A nanobody against a bacterial CheX-like domain

The nanobody covers a mostly helical face of a bacterial chemotaxis phosphatase CheX-like domain-containing protein, together with a neighbouring strand and loop. This surface mixes hydrophobic side chains, acidic residues and exposed backbone.

Target sequence: MDENLRLVILETFSEVFETMFFVFLEPLEEAPGKEEVIGGRFIEAKISYSGGFNGSFLFYFPWELGKNITINFLGVDEDTVVDRQIIDTAAETANMAIGSLLGKLDPGGTASLAIPQTRVLDDFSPEALMGAAGLCMFSTEFGIFWIVGTHA

Starting nanobody sequence: QVQLVESVGGLVQPGDSLRLSCAASGPNVNNKPMAWFRQVPGKEREFVSHILSLGYAKYADSVEGRFTISRDSAKRTVYLQMNTLAPEDTAAYYCAANRYGNPRPADEGAYDSWGQGTLVTVSS

The two are predicted to dock like this:
């Protein structure tokens, strides 16, 4: 991944999470240790765009991260949040993150952005993402947020 | 270039309902947060409601429980259903589209495309 593009992604996604959810994202520059890579329940959000620019992003939210951004976004208690809300918040996050990214990379609006698609991964090992081209990782207090993306 | 056209507003009595619509055209309109703002003459434009692309909505405290924002992606249209209208709701209502998925969709500065505005008058 181009270093300038990586920096824009890190800045943009940090801004989205801090502003929308009051969650701090700390970029991980180096591979986490194996004991820090915790598998389990994740939400995968996929979003792509085509036209003047082409790209595809996969966002992997640990369930706990998805839950906590949802609590903050909706202003609800942990005891009242339901799974559908968490899944939908992940989709909106992907849409806002990529929309904000394209605002910086495609100010002319030449790319067409698809609607995000989500699925729940009940037993996912993010170790499978290690070494992927275009991998970006963020440490959060709710687990590591994993992103695999391309932009051309 | 996103273009926005609001429906005709109206003159109504206190307690009445009115529905505004905003037809949108241009690139990526279905992926953009959309909003309604309003302005009383001589005052600053104020936030009324916004809706994100998948239907998540938020409201100003002054209208929550009375107003409902919705969107129809197939028609590229955003609606504002205004119930239990009071004289304080008299204003020009503006539809707005967020340019870049800006993460502050309640802020007026997050919007770069605006309708011409439509007047809603609630008699006193």
């Amino acid at each position: 991944m181009d270093e300038n593009l990586r920096l824009v992604i890190l800045e943009t996604f940090s801004e989205v999470f801090e502003t929308m959810f009051f969650v701090f994202l700390e970029p991980l520059e180096e591979a986490p240790g194996k004991e820090e890579v915790i598998g389990g329940r994740f939400i995968e959000a996929k979003i792509s765009y085509s036209g003047g620019f082409n790209g595809s992003f996969l966002f992997y939210f640990p369930w706990e991260l998805g839950k906590n951004i949802t609590i903050n976004f909706l202003g609800v208690d942990e005891d009242t949040v339901v799974d559908r809300q968490i899944i939908d918040t992940a989709a909106e996050t992907a849409n806002m993150a990529i929309g904000s990214l394209l605002g910086k990379l495609d100010p002319g609006g030449t790319a067409s952005l698809a609607i995000p698609q989500t699925r729940v991964l009940d037993d996912f090992s993010p170790e499978a993402l290690m070494g992927a081209a275009g991998l970006c990782m963020f440490s959060t207090e709710f687990g590591i947020f994993w992103i695999v993306g391309t932009h051309a | 270039q996103v273009q926005l056209v609001e429906s005709v507003g109206g003159l109504v009595q206190p307690g009445d309902s009115l529905r505004l619509s905003c037809a949108a055209s241009g690139p990526n309109v279905n992926n953009k947060p959309m909003a309604w703002f309003r302005q009383v003459p001589g005052k600053e434009r104020e936030f009324v409601s916004h809706i994100l692309s998948l239907g998540y909505a938020k409201y100003a405290d002054s209208v929550e429980g009375r107003f409902t924002i919705s969107r129809d992606s197939a028609k590229r249209t955003v609606y504002l259903q205004m119930n239990t209208l009071a004289p304080e709701d008299t204003a020009a209502y503006y539809c707005a589209a967020n340019r870049y998925g800006n993460p502050r969709p309640a802020d007026e500065g997050a919007y770069d495309s605006w309708g011409q505005g439509t007047l809603v008058t609630v008699s006193s």

Numbering is sequential along each chain and follows no antibody scheme. At the start, CDR1 meets the target around N95 and A111 to A114, CDR2 lies against F73, L74 and the helix carrying D88 and E92, and CDR3 reaches from S100 across to E15, V16 and T19.

All structures and effects here come from computational prediction, and none has been measured. Mutations are always in the binder, and each variant is compared with its parent sequence, the best design up to that point.

1. N28F changes a CDR1 asparagine that hydrogen bonds to the backbone of target A111 and L113. With N28F in place, the binder is predicted to fall far short of the parent sequence. No reliable bound arrangement emerges. Phenylalanine cannot replace the amide's hydrogen bonds, and its ring may be too large to sit beside the strand.

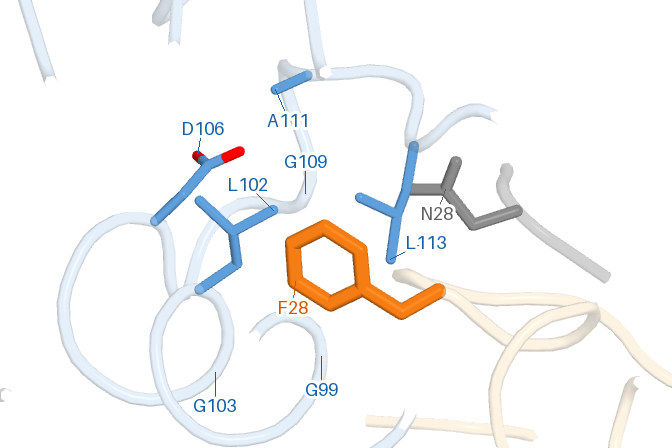
N28F near target A111 and L113, with the old side chain in gray, the new one in orange and target residues in blue. Each close-up shows one of several predicted models, with close polar atoms joined by dashes; the text goes by what most predictions agree on, which may be fewer bonds.

2. N31Y/Y56N alters two loops. In CDR1, N31 hydrogen bonds to target N95 and the A114 backbone and rests against L113. In CDR2, Y56 contacts target F73, L74, D88, T89 and E92, with hydrogen bonds to T89 and the Q85 backbone. This form of the binder is expected to grip the target far less tightly. Its placement is uncertain, and either mutation could be responsible: one adds bulk at a polar site, while the other removes a broad aromatic surface.

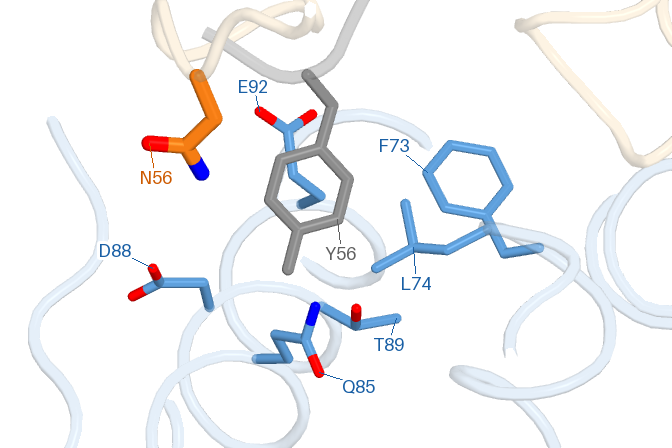
Y56N beside target F73, L74, D88, T89 and E92.

3. N28H/Y56R replaces the asparagine bonded to the target strand and the tyrosine lying between target L74 and E92. With this pair, the binder likely ranks far below the parent sequence. The model cannot settle on a complex. Both new side chains can hydrogen bond, but their shapes may not suit these sites, and their effects cannot be separated.

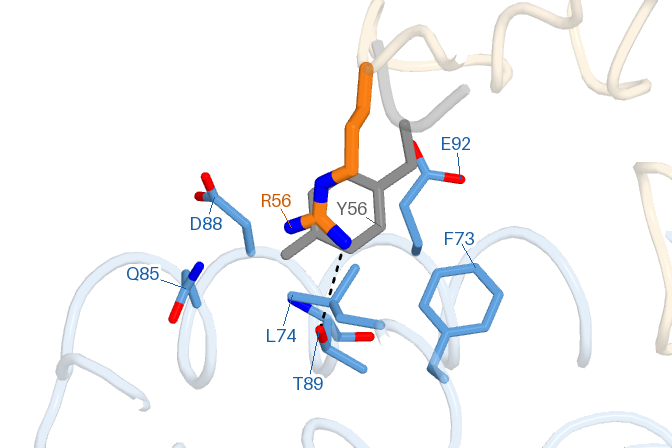
Y56R with target F73, L74, Q85, D88 and E92.

4. L52P/R104N changes a CDR2 leucine that touches target F73 and E92 and a CDR3 arginine that touches target T19. The complex is predicted to form much less readily. No dependable binding mode is found. Proline may distort the start of CDR2 and asparagine may be too short to reach T19, though neither is tested alone.

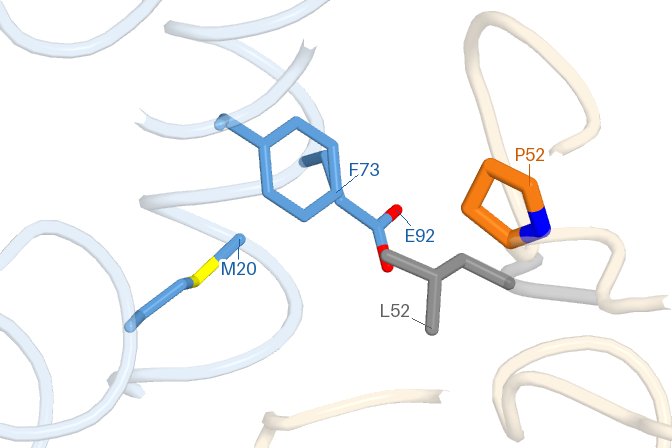
L52P near target M20, F73 and E92.

5. N31Y/P103G combines a change at the asparagine bonded to target N95 and A114 with one at the CDR3 proline resting on target E15, V16 and T19. The pair is likely very detrimental to binding. Again the binder has no well-defined position. Besides the added bulk at 31, glycine would remove a hydrophobic contact and could loosen CDR3.

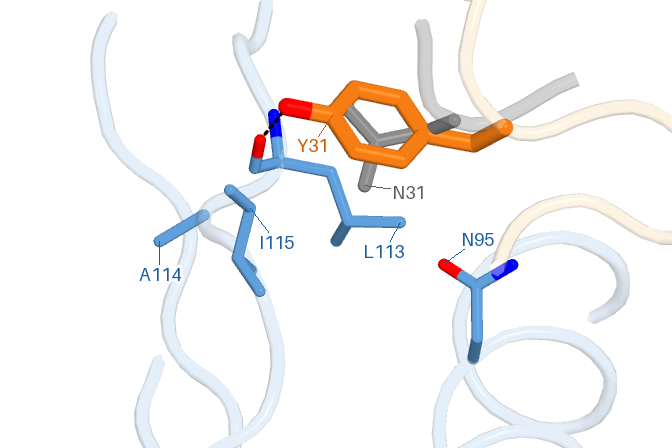
N31Y among target N95, L113, A114 and I115.

6. N31F changes only the asparagine that links target N95 to the A114 backbone. In the prediction, the binder greatly underperforms the parent sequence, and no trustworthy complex is obtained. An aromatic ring here is therefore enough to do the damage, probably through crowding and lost hydrogen bonds. This suggests that N31Y contributes in variants 2 and 5.

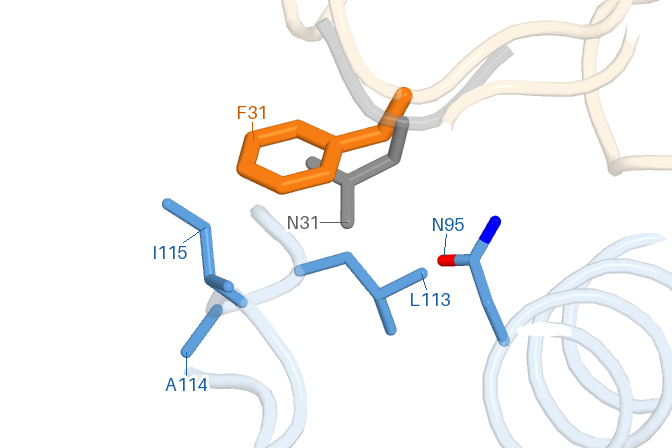
N31F next to target N95, L113 and A114.

7. S53F replaces a CDR2 serine whose side chain hydrogen bonds to target E92 and N95 and whose backbone also bonds to E92. The S53F form is predicted to grip the target more tightly. The ring lies against target A91, E92, N95, I115 and P116, and the backbone bond survives. Binder L54 shifts from target A91 to D88, and binder P33 loses touch with target M96. Covering the hydrophobic patch between helix and loop apparently outweighs the serine's lost bonds. S53F enters the parent sequence.

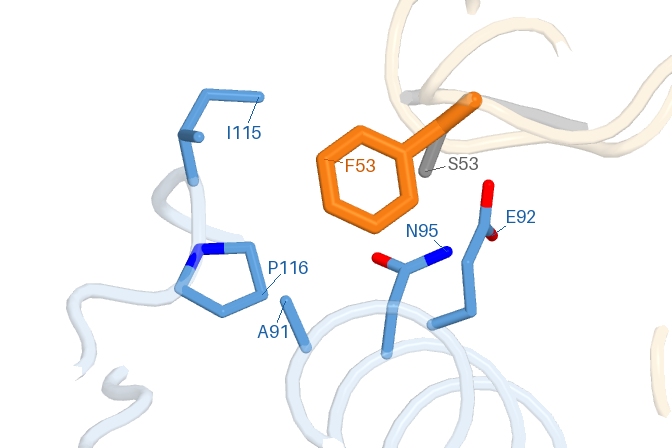
S53F with target A91, E92, N95, I115 and P116.

8. F53K swaps that ring, which spans from target A91 to P116, for lysine. With F53K, the binder likely ranks far below the parent sequence. The prediction gives no credible docking. Although target E92 is close by, a positive charge is probably costly to bury against A91, I115 and P116.

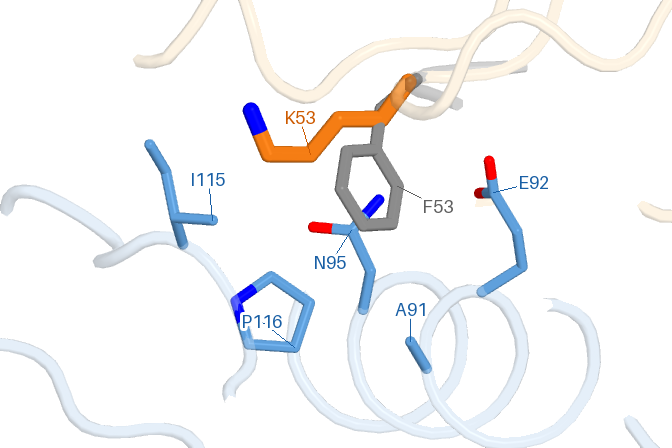
F53K near target A91, E92, I115 and P116.

9. N31D turns the amide bonded to target N95 and the A114 backbone into a carboxylate of similar size. The modelled complex forms less readily. D31 only grazes target N95 and L113, and new contacts from binder N28 to target S112 and binder R99 to target G109 do not compensate. Aspartate lacks the side-chain hydrogen bond donor of asparagine, so the site seems to need the right chemistry as well as the right size.

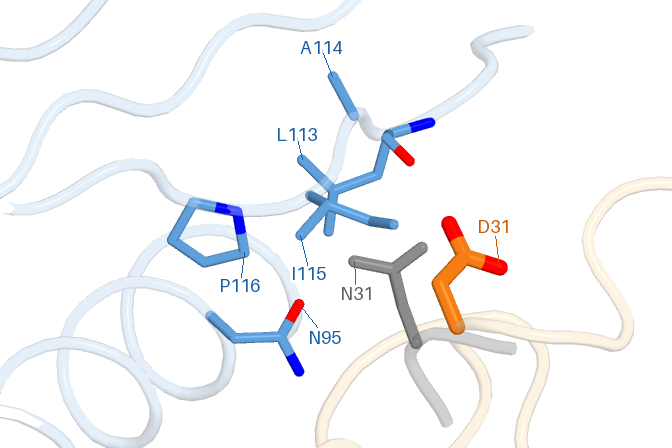
N31D beside target N95, L113 and A114.

10. N28I/L54G changes the asparagine bonded to the backbone of target A111 and L113, and a CDR2 leucine that contacts target D88 and E92. Together they are likely highly detrimental to binding. I28 leans on target S112 and L113 without the hydrogen bonds, and G54 keeps only the backbone bond to E92. Binder K58 also loses target F73, and binder Y56 loses its bond to target Q85. Both loops appear less well anchored, so neither mutation can be singled out.

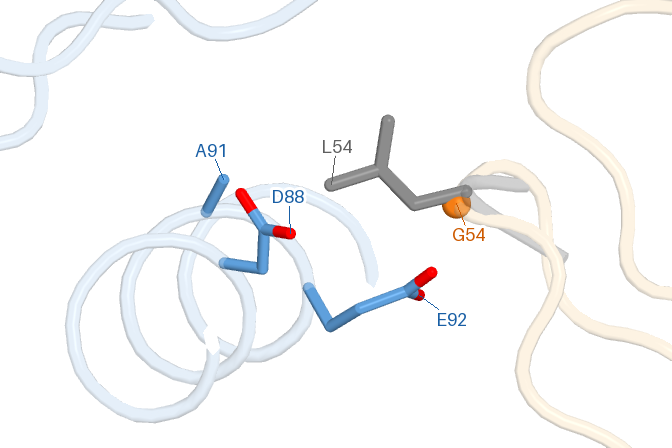
L54G near target D88, A91 and E92.

11. Y100L replaces a CDR3 tyrosine that, in the current parent sequence, rests against target G99. With Y100L in place, the binder is predicted to outbind the parent sequence. L100 keeps the G99 contact, while binder Y56 trades its hydrogen bond to the target Q85 backbone for one to D88. The contacts do not clearly explain the gain, though leucine may fit more easily against the helix. Y100L is carried forward.

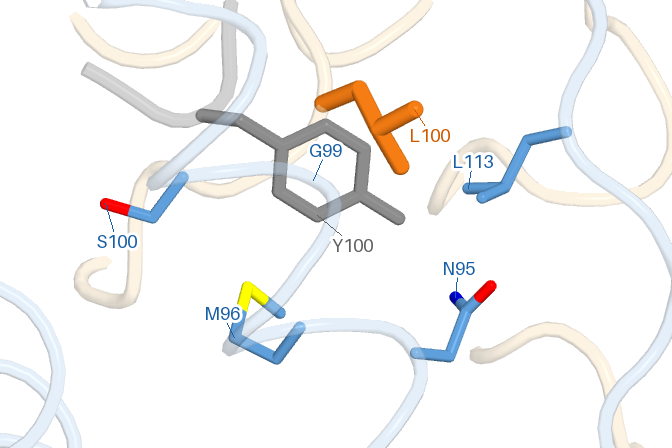
Y100L with target M96, G99, S100 and L113.

12. N31I puts a branched hydrophobic residue in place of the asparagine that bonds to target N95 and A114 and touches L113. The N31I form is expected to hold the target much less tightly. I31 retains the L113 contact and its own backbone bond to N95, but the side-chain hydrogen bonds are gone. Binder N28 also loses target A111, and binder F53 loses target I115. The amide may thus help to seat its neighbours too.

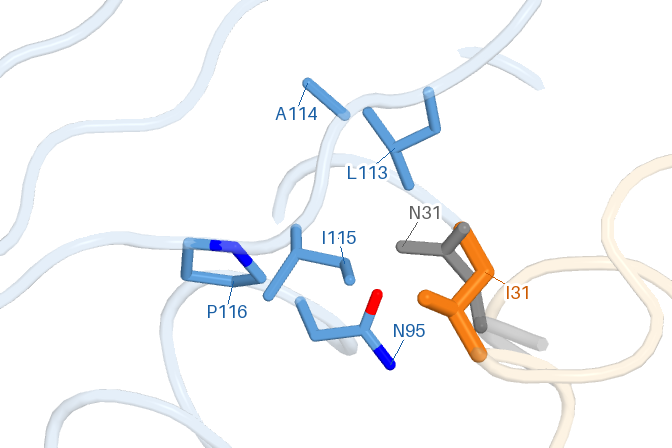
N31I among target N95, L113, A114 and I115.

13. N31I/F53N repeats that change at the N95 and A114 site and also replaces the ring covering target A91, I115 and P116. The binder likely ranks far below the parent sequence. I31 again lacks the side-chain bonds, N53 keeps only the backbone bond to target E92, and binder P33 regains target M96. N53 leaves the hydrophobic patch uncovered, but its cost is unclear because N31I alone already causes a large predicted loss.

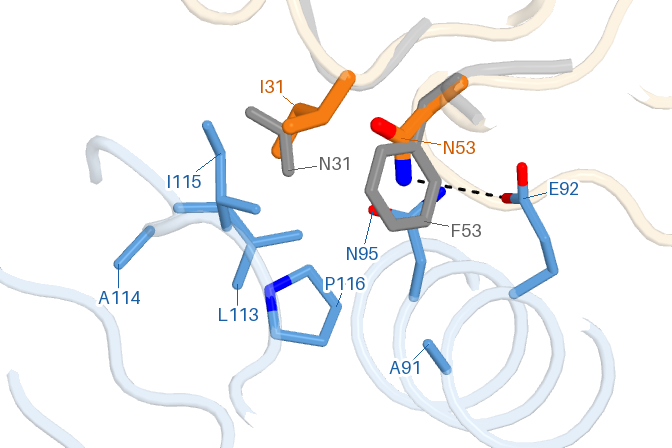
F53N and N31I near target E92, N95, A114, I115 and P116.

14. L54V/Y56R alters the leucine touching target D88 and E92 and the tyrosine that now contacts target L74 and hydrogen bonds to D88. The complex is predicted to form far less readily. V54 preserves the leucine's contacts, whereas R56 lies against target F73 and L74 and makes no salt bridge to D88. Losing the tyrosine is the more plausible cause, although the variant does not isolate it.

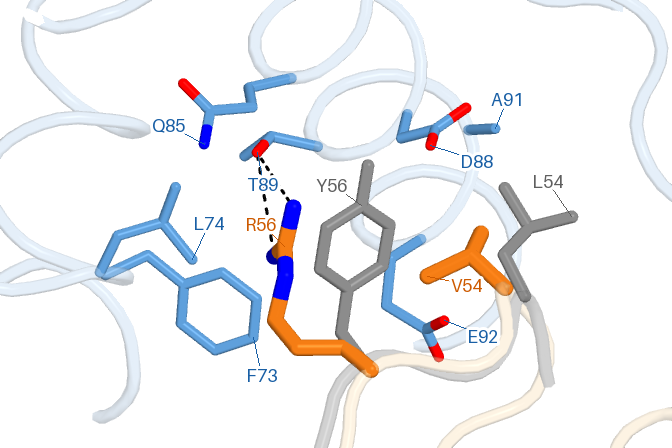
Y56R and L54V with target F73, L74, D88 and E92.

15. G55T adds a side chain to a CDR2 glycine that only brushes target E92. It is likely about neutral for binding. T55 gains a backbone hydrogen bond to E92, while binder Y56 loses its bond to target D88 and binder K58 loses its bond to the target F73 backbone. These changes may roughly cancel, and the parent sequence keeps G55.

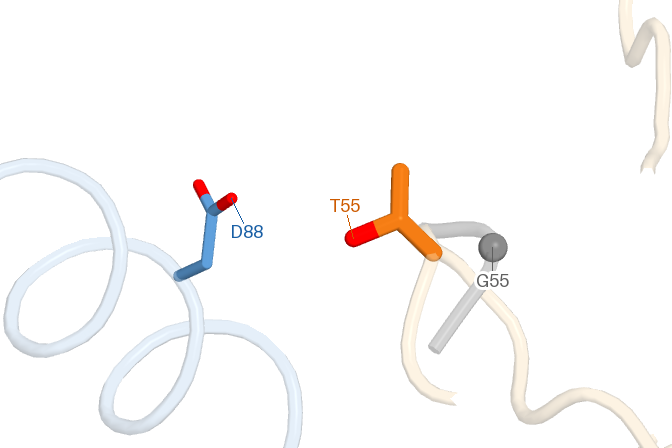
G55T near target D88.

16. N102D/P105L changes two CDR3 residues: N102 makes marginal contact with target M96, and P105 has no consistent partner on the target. With both in place, the binder is predicted to outbind the parent sequence. D102 stays marginal, but L105 reaches target F73. Binder P33 also contacts target M96, and binder P103 contacts target E15. The added hydrophobic contact with F73 is a reasonable explanation, though the credit belongs to the pair, and both are kept.

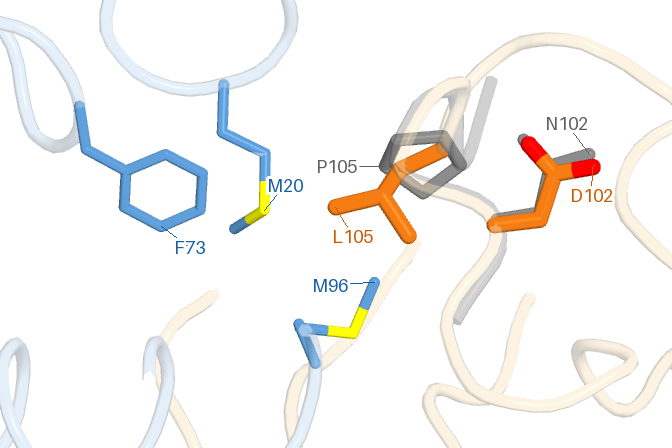
P105L and N102D with target M20, F73 and M96.

The best design is S53F/Y100L/N102D/P105L. It is predicted to bind far better than the starting nanobody, and its interface is modelled with confidence.

Final sequence: QVQLVESVGGLVQPGDSLRLSCAASGPNVNNKPMAWFRQVPGKEREFVSHILFLGYAKYADSVEGRFTISRDSAKRTVYLQMNTLAPEDTAAYYCAANRLGDPRLADEGAYDSWGQGTLVTVSS

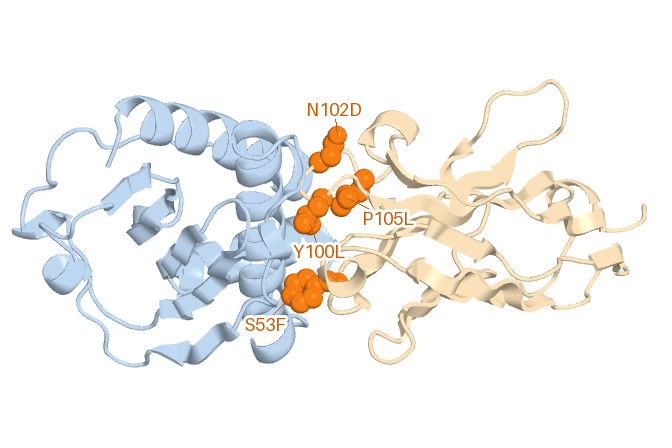
The final complex, with the target in pale blue, the binder in pale orange and the side chains that differ from the start as orange spheres.

The predictions favor a binder that meets this target's exposed backbone with small amides and its hydrophobic patches with nonpolar side chains. In CDR1, that means N28 against the backbone of target A111 and L113, and N31 between target N95 and A114. Position 31 has the clearest evidence, since aromatic, aliphatic and acidic replacements all fare worse.

In CDR2, the predictions favor phenylalanine at 53 over target A91, I115 and P116, with the backbone of 53 and 54 bonding to target E92. L52, L54 and Y56 cover the surface from target F73 and L74 to D88 and E92, and are best retained, although each is mutated only in combination. Position 55 tolerates threonine without gain. In CDR3, the favored arrangement is leucine at 100 against target G99 and L113, P103 against target E15, V16, T19 and M20, and leucine at 105, introduced with D102, against target F73.

The changes to avoid are bulky hydrophobic residues at 28 or 31, lysine at 53 and, less certainly, arginine at 56. Neither basic residue is predicted to profit from the acidic target helix next to it.